# Reading a Mixed Surface: A Helical Minibinder on a Spo0A Homolog

The target is a stage 0 sporulation protein A homolog from Lachnospiraceae, a relative of the response regulator that controls entry into sporulation. The chosen site poses a mixed chemical problem: a helix offers a greasy stripe, acidic residues crowd its edges, and a nearby loop adds a lysine, a proline and a tyrosine. A binder must bury the oily part without leaving charges badly paired around it.

Every structure and every binding outcome below is computed from models; none has been measured.

Target sequence: MKTILIIEDDIMIQNALGELLRVSGYQVFQSCNGMEGVEKFKKNKVDLILLDIMMPEKDGFDVCREVREMSQVPIIILTALDEEDAEVKCFDLKADDYIVKPYSVRVVLKRIEAIFRRANVGNQQEEDCLVYENLKLDLASRTVYVNGKEVFLTRIEFDIVKYLIRNQGKVCTRYELLSEVWECEYCTGEREVNFHIMNLRKKGIQGIQTVRGIGYKIGK

Starting binder sequence: SRAVERLERMMERGIANGDEEELVDFLLQVAFAARSSGRPDEEARRLLDQFREFLRALRRADRDGDDEGRARVLRAIRDVADRLLRAAR

The two are predicted to dock like this:
């Protein structure tokens, strides 16, 4: 049985998420703030964290940093994106995924299942790495190097870059990226794709071209 | 009003099919709407807690094969959902 920790200051949202996850067969711990959340994380075995980054003050950012000092536990960020605020606040976060509010229960469950599924697959035989100009993707370690220097990417960011490099020269539509990277037919987050591309560019991933009104590509 | 209409359809589908996931989604969307209004509404919180308890009762009725209990619980869920939707208007 997998255990999920919810860190969310709004008690009504927190309780709704708690009910969802319990119905779905998870053990659930709930916390109304970051300090309590980190305490519960330390005292209990937690397999995934759902974290509202936009709690009062910078509590959610502090939680991400503190947890990452001691663990690689999967973290999914729940966020109310304002493009400017998201750009400033989400840069350099080492979370495994982001979900934009308002979200459906289906989106939450599919993202959790995808994370747990990937952990079980392990290092199945793939090509050792992908190279495009100054980018090198180590597929086994899921590490990206830009000009030989390691750059941290989230799972989604890595999978986007991998997909674009494998489809060099092709314009990959936002729908195609949602379908292939998120594996979710009911995800309608075109803005979510845009934010991940923006974050990739900020992290120094060059060569991603916007094809206005269609999608994204790498290469000519 | 379009948001309220969407919530009404979600609730209706969940009730008609006894679809617990759809009903939990309704619960979550109402909680988001309550957050957006700013201040906690004690009536809304009480109704959401009651809705959650009825969802647990629905799950027990399904597990136990209690068809009559299931029908009673679904009617109770509809009543609470209708109250939540009136508060949202």
């Amino acid at each position: 049985m997998k255990t999920i920790l919810i860190i969310e200051d709004d008690i009504m949202i927190q309780n709704a998420l708690g009910e969802l996850l319990r119905v779905s067969g998870y053990q659930v711990f709930q916390s109304c703030n970051g300090m309590e959340g980190v305490e519960k994380f330390k005292k209990n075995k937690v397999d995934l964290i759902l974290l509202d980054i936009m709690m009062p003050e910078k509590d959610g950012f502090d939680v991400c940093r503190e947890v990452r000092e001691m663990s690689q536990v999967p973290i999914i960020i729940l966020t109310a994106l304002d493009e400017e605020d998201a750009e400033v606040k989400c840069f350099d976060l080492k979370a495994d995924d982001y979900i934009v509010k308002p979200y459906s229960v289906r989106v939450v469950l599919k993202r959790i299942e995808a994370i747990f599924r990937r952990a079980n697959v392990g290092n199945q035989q793939e090509e050792d790495c992908l190279v495009y100009e100054n980018l090198k993707l180590d597929l086994a370690s899921r590490t990206v190097y830009v000009n030989g220097k390691e750059v941290f990417l989230t799972r989604i960011e890595f999978d986007i870059v991998k997909y674009l490099i494998r489809n060099q020269g092709k314009v990959c539509t936002r729908y195609e990226l949602l379908s292939e990277v998120w594996e979710c037919e009911y995800c309608t987050g075109e803005r979510e794709v845009n934010f991940h591309i923006m974050n990739l560019r900020k992290k120094g991933i060059q060569g991603i071209q916007t094809v206005r009104g269609i999608g994204y590509k790498i290469g000519k | 009003s379009r948001a309220v209409e969407r919530l009404e359809r979600m609730m209706e589908r969940g009730i008609a099919n006894g679809d617990e996931e759809e009903l939990v989604d309704f619960l979550l969307q109402v909680a988001f709407a309550a957050r957006s209004s700013g201040r906690p509404d004690e009536e809304a919180r009480r109704l959401l807690d009651q809705f959650r308890e009825f969802l647990r009762a629905l799950r027990r009725a399904d597990r136990d094969g209690d068809d009559e209990g299931r029908a009673r619980v679904l009617r109770a869920i509809r009543d609470v959902a209708d109250r939540l939707l009136r508060a949202a208007r």

On the target, the stripe includes I11, M12, I13, A16, L20 and V23. E8, D10, E19 and D52 supply negative charge, while K101, P102, Y103, S104 and V105 form the neighboring wall. The 89-residue binder meets this surface with its second and third helices. Each trial changes the parent, meaning the best design so far.

## 1. D25E

The first substitution, D25E, lies on binder helix 2. D25 packs against the target's S104 and V105, and its side chain hydrogen-bonds to the backbone of V105. Entry for the D25E variant: predicted to be an equivalent binder, so the parent stays. E25 keeps all of these contacts. The likely reason is that both residues carry the same acidic group, and the longer chain still reaches.

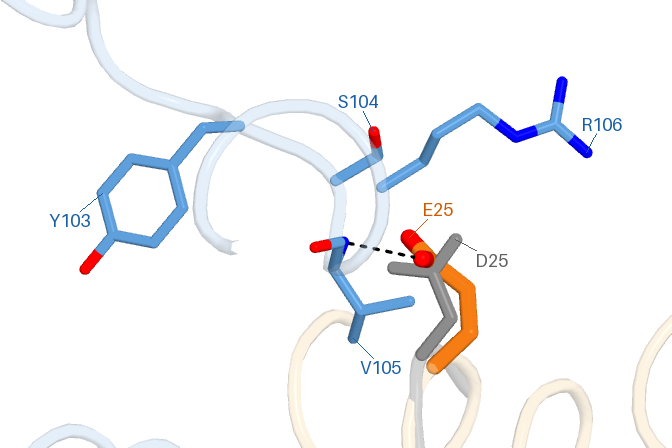
D25E on the binder, in gray (old) and orange (new), beside the target's Y103, S104, V105 and R106 in blue. In every panel, a dashed line is a polar contact in that particular model; the description keeps to bonds found in a majority of the models.

## 2. V24I

V24, also on helix 2, packs on the target's L20. The substitution is V24I. When you put it into the binder, predicted affinity for the target rises, and V24I is carried forward. I24 touches E19 and V23 as well as L20, and binder R56 now packs on E19, although R35 loses its contact with I13. Isoleucine's extra bulk probably covers more of this hydrophobic patch.

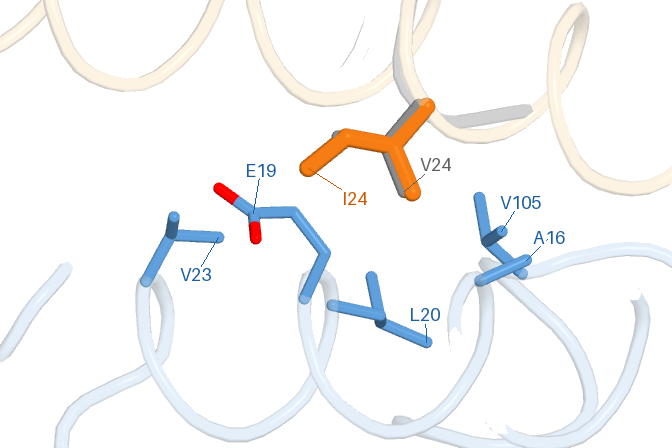
V24I near the target's A16, E19, L20, V23 and V105, with the old binder laid onto the new pose.

## 3. E21L, L27Q and R35Q

Three helix 2 substitutions enter together: E21L, L27Q and R35Q. In the parent, E21 packs on the target's V105 and L27 on A16. R35 forms salt bridges with E8, D9, D10 and D52, but sits close to the like-charged K101. The predicted affinity conferred by the trio trails that of the parent by a wide margin, and the parent stays. The model cannot place this variant reliably on the target, so no new contacts can be read and no single substitution can be blamed.

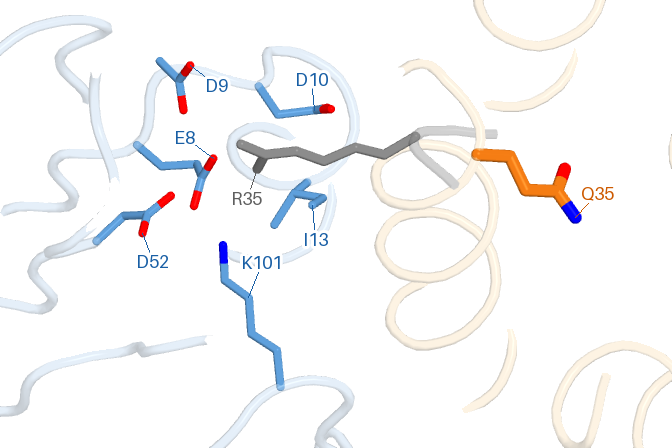
R35Q near the target's E8, D9, D10, I13, D52 and K101, with the variant laid onto the earlier design's pose.

## 4. E20V and R35Q

R35Q returns, now paired with E20V. E20 packs on the target's V23 but lies close to E19, another negative charge; R35 still has its four salt bridges. Entry for the double variant: predicted to be an improved binder, and it becomes the parent. V20 keeps the contact with V23, while Q35 packs on D10 and I13 without the salt bridges. Removing the acid near E19 and the arginine near K101 may ease two repulsions, but the trial cannot divide the credit.

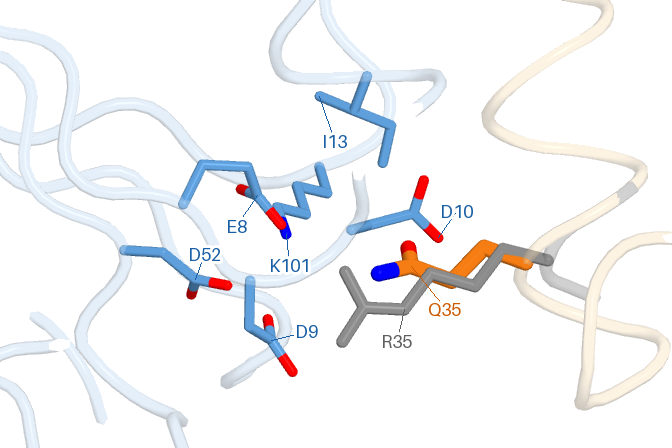
R35Q near the target's E8, D9, D10, I13, D52 and K101.

## 5. L48R

L48, on helix 3, packs on the target's M12. The substitution is L48R. When you put it into the parent, predicted affinity falls sharply, and the parent stays. R48 still touches M12, but binder A34 loses its own contact there and Q35 loses I13. A charged side chain is probably a poor partner for the oily methionine, where leucine suits it.

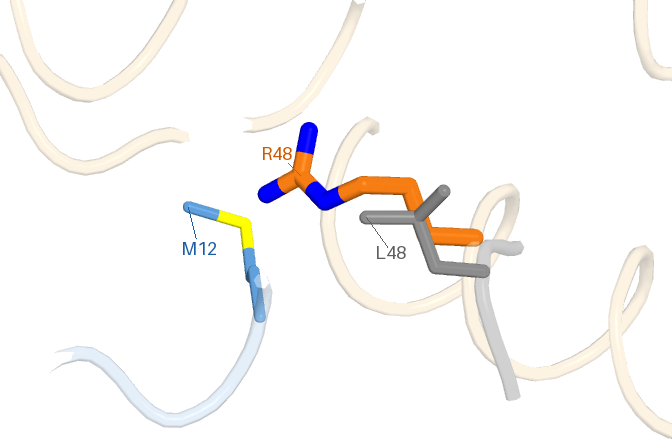
L48R near the target's M12.

## 6. D25E and R52H

D25E is tried again, this time with R52H on helix 3. D25 has its familiar contacts with S104 and V105; R52 packs on the target's N15. The predicted affinity conferred by the pair trails that of the parent, which is kept. E25 reproduces the aspartate's contacts, and H52 adds packing and a hydrogen bond to E19. R59 also gains a salt bridge with E19, while Q35 loses I13. On balance, these contacts do not explain the decline.

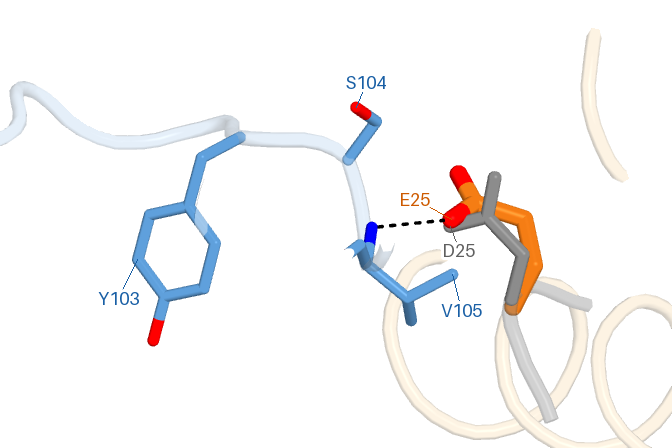
D25E near the target's Y103, S104 and V105.

## 7. R52Q

Position 52 is now changed alone, by R52Q; the parent's arginine packs on the target's N15. Entry for the R52Q variant: predicted to be an impaired binder, and the parent stays. Q52 keeps N15 and adds a hydrogen bond to its backbone, and L28 picks up I13. Against that, I24 loses V23, A34 loses M12 and Q35 loses I13. The lost hydrophobic packing may outweigh the new polar contact.

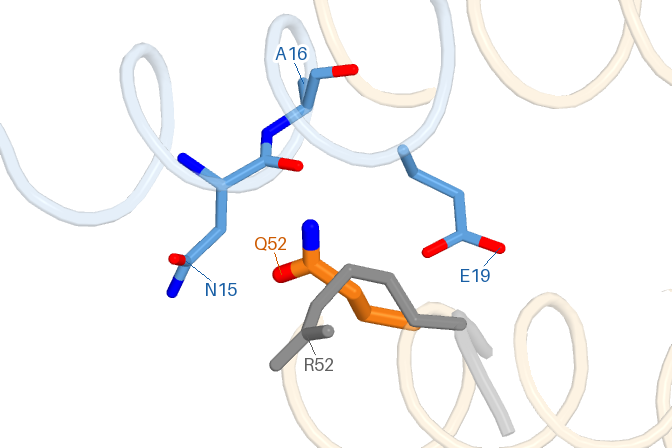
R52Q near the target's N15, A16 and E19.

## 8. R45D and L55F

Two helix 3 substitutions come together, R45D and L55F. R45 packs on the target's I11, and L55 only grazes E19. When you put both into the parent, predicted affinity falls steeply, and the parent stays. D45 has no lasting contact with the target, whereas F55 packs on E19. Elsewhere, I24 trades V23 for A16, and the contacts of A34 with M12 and Q35 with I13 disappear. Reversing the charge at 45, on a site already rich in acids, is a plausible cause, though F55 cannot be cleared.

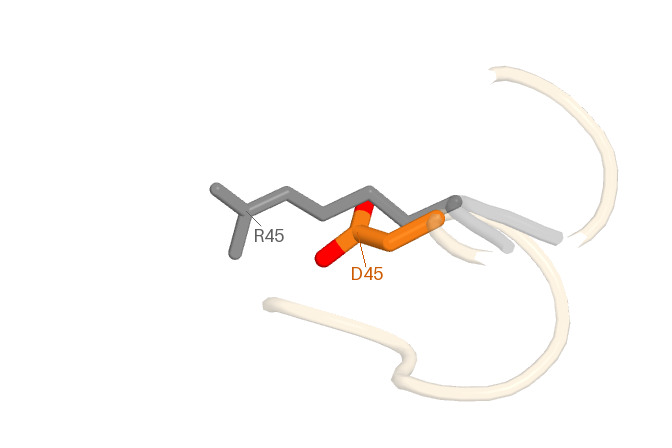
R45D, with the old binder laid onto the new pose; no target residue lies close enough to be drawn.

## 9. L27Q

L27Q, previously seen in a trio, is now tested by itself. L27 packs on the target's A16. The predicted affinity conferred by L27Q exceeds that of the parent, so Q27 is carried forward. Q27 still packs on A16, and binder R52 now reaches E19 too. Alanine is small and offers leucine little to bury against, so a polar side chain may cost little here; the contacts do not fully account for the gain.

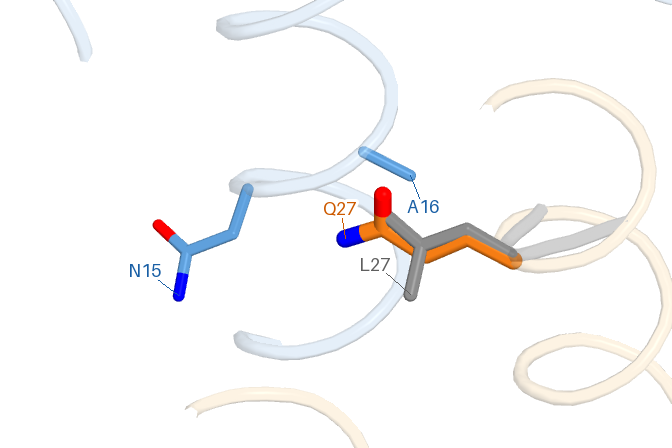
L27Q near the target's N15 and A16.

## 10. R45V

R45 packs on the target's I11 and M12. The substitution is R45V. Entry for the R45V variant: predicted to be an equivalent binder, leaving the parent in place. V45 keeps M12 and gives up I11. A shorter but hydrophobic side chain can plausibly make up for the lost reach by suiting methionine.

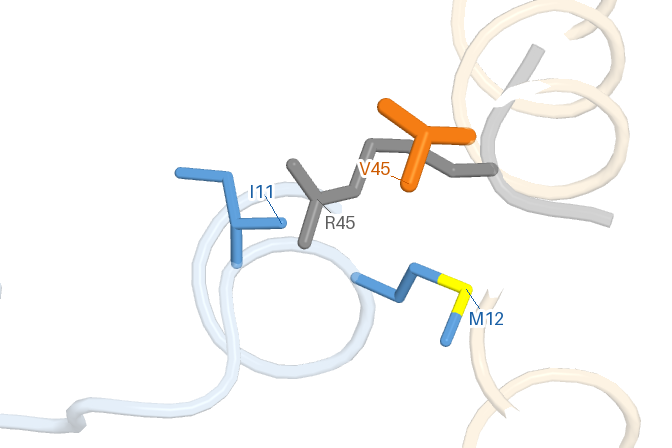
R45V near the target's I11 and M12.

## 11. F32L, R52H and R59V

This trial combines F32L on helix 2 with R52H and R59V on helix 3. F32 packs on the target's I13, K101, P102 and Y103; R52 on N15 and E19; R59 on V23. When you put all three into the parent, predicted affinity rises, and the triple variant becomes the parent. L32, H52 and V59 retain every one of those contacts, and Q35 gains a hydrogen bond to K101. V20 loses V23, and R56 loses a salt bridge with E19. Valine is a natural hydrophobic match for V23, but the gain belongs to the group.

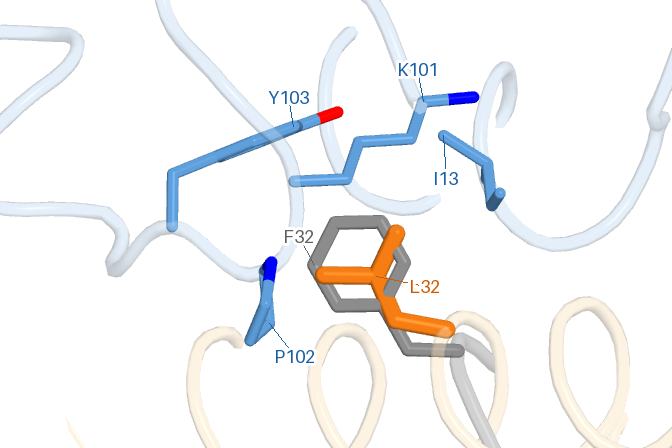
F32L near the target's I13, K101, P102 and Y103.

## 12. G14A, D25E and P40Y

G14A on helix 1, D25E on helix 2 and P40Y in a loop are tried together. G14 and P40 have no steady contact with the target; D25 packs on V105 and hydrogen-bonds to its backbone. The predicted affinity conferred by the trio equals that of the parent, which stays. E25 keeps the V105 contacts and adds S104, Y40 packs on M12, and A14 remains clear of the target. The added contacts bring no predicted benefit.

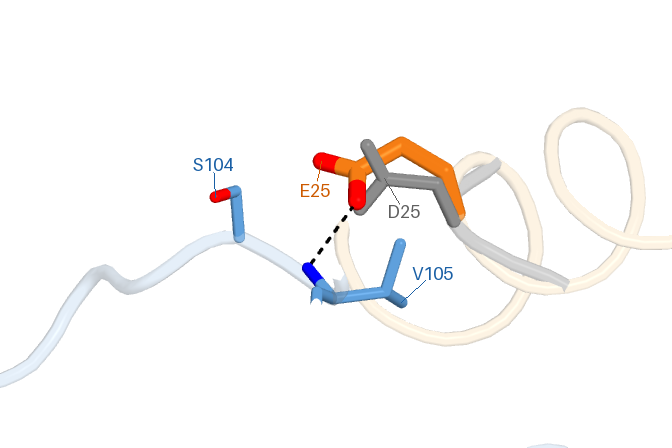
D25E near the target's S104 and V105.

## 13. D41S

The loop residue D41 has no steady contact with the target, and the substitution is D41S. Entry for the D41S variant: predicted to be an equivalent binder, and the parent stays. S41 makes no steady contact either, which fits a position outside the interface.

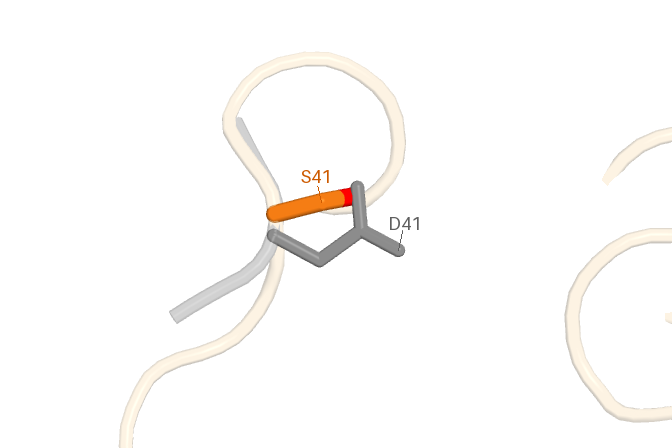
D41S, with no target residue close enough to be drawn.

## 14. L32I, Q35L and L55Q

L32I, Q35L and L55Q are introduced at once. L32 packs on the target's I13, K101, P102 and Y103; Q35 packs on I13 and hydrogen-bonds to K101; L55 grazes E19. When you put the three into the parent, predicted affinity falls severely, and the parent stays. I32 keeps only I13 and Y103, while L35 has little contact and cannot replace the hydrogen bond. Q55 does pack on E19. Lost contact with the K101 loop is the likeliest reason, shared between positions 32 and 35.

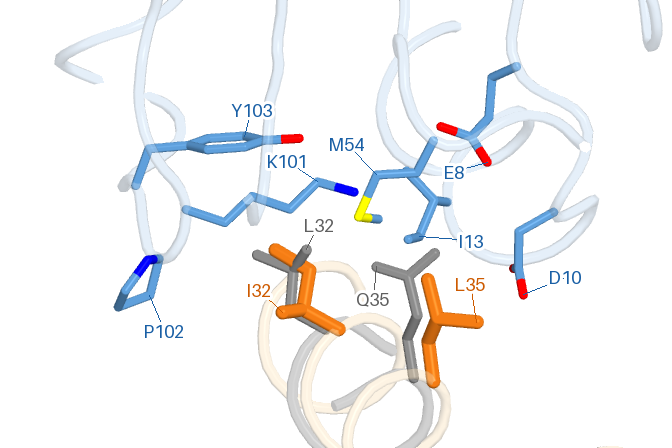
L32I and Q35L near the target's E8, D10, I13, M54, K101, P102 and Y103.

## 15. L32W, R45E and H52Q

The next set is L32W, R45E and H52Q. L32 has its four contacts, R45 grazes I11 and M12, and H52 packs on N15 and E19. The predicted affinity conferred by the set falls far short of the parent's, and the parent stays. W32 touches the same four residues, E45 barely meets M12, and Q52 keeps N15 and hydrogen-bonds to E19. Q35, however, loses its hydrogen bond to K101. The bulk of tryptophan and the acid at 45 are both suspects, and the trial cannot separate them.

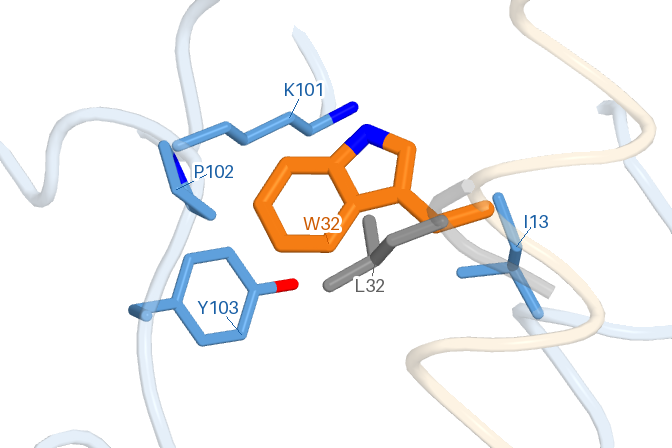
L32W near the target's I13, K101, P102 and Y103.

## 16. L28Y

L28, in the middle of helix 2, packs on the target's A16, Y103 and V105. The substitution is L28Y. Entry for the L28Y variant: predicted to be an impaired binder, so the parent stays. Y28 gains I13, L17 and P102 but gives up Y103, which L32 also loses. The larger aromatic ring probably disturbs a fit that leucine satisfies.

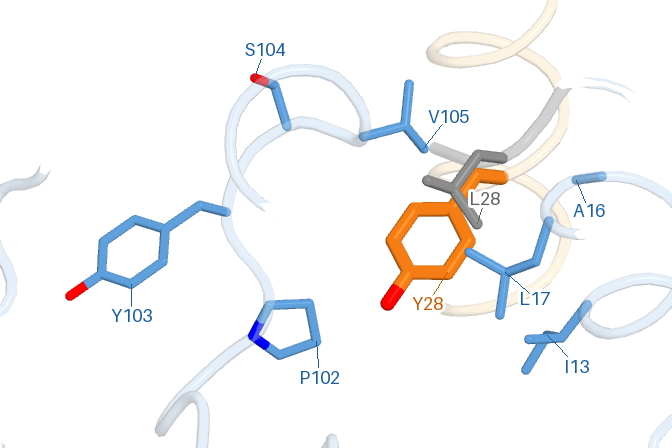
L28Y near the target's I13, A16, L17, P102, Y103, S104 and V105.

## 17. L28N and Q35R

L28N is paired with Q35R, which restores the starting arginine. L28 packs on A16, Y103 and V105; Q35 packs on I13 and hydrogen-bonds to K101. When you put both into the parent, predicted affinity falls drastically, and the parent stays. N28 loses Y103. R35 regains salt bridges with E8, D9 and D52 but again crowds K101, while binder D19, E21 and E22 pair with R106. Extra salt bridges evidently do not rescue the model; a polar residue at 28 and the repulsion at 35 may both contribute.

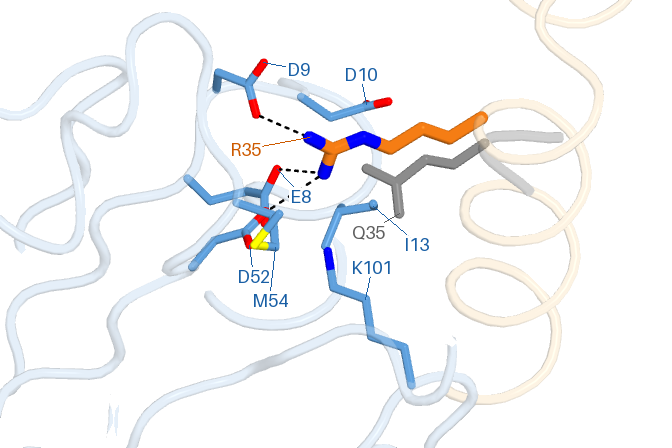
Q35R near the target's E8, D9, D10, I13, D52, M54 and K101.

## The best design and what the site wants

The best design is the parent set in trial 11, carrying E20V, V24I, L27Q, F32L, R35Q, R52H and R59V. It is predicted to bind far better than the starting binder.

Final binder sequence: SRAVERLERMMERGIANGDVEELIDFQLQVALAAQSSGRPDEEARRLLDQFHEFLRALVRADRDGDDEGRARVLRAIRDVADRLLRAAR

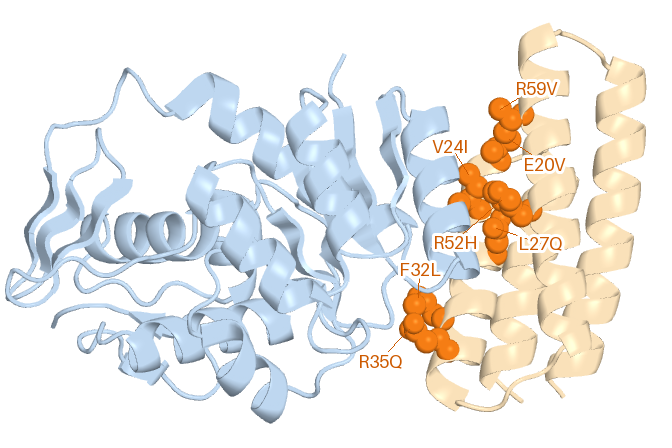
The whole final complex, target in pale blue and binder in pale orange, with the side chains that differ from the start as orange spheres.

The predictions favor a hydrophobic core on two helices. Leucine at 28 covers A16, Y103 and V105, and both replacements tried there do worse, though asparagine came with a second change. Leucine at 48 suits M12, and arginine there is strongly disfavored. Isoleucine at 24 improves on valine beside L20. Leucine at 32 and valine at 59 belong to a favorable group, so their separate worth is unproven; isoleucine and tryptophan at 32 appear only in poor combinations.

Around that core, the predictions favor restrained polarity. Position 25 wants an acid that reaches the V105 backbone, and aspartate and glutamate look interchangeable. Glutamine serves well at 27. At 35 it accompanies gains and can reach K101, while later returns to leucine or arginine come in failing combinations. Position 52 depends on context: glutamine alone is disfavored, and histidine appears in both a weaker and a stronger design.

What to avoid, on this evidence, is a charge against M12 at position 48 and, more tentatively, an acid at 45, where arginine and valine score alike. Nor should salt bridges be counted as gains in themselves: here, the predictions reward well-fitted hydrophobic contact more reliably than added charge pairs.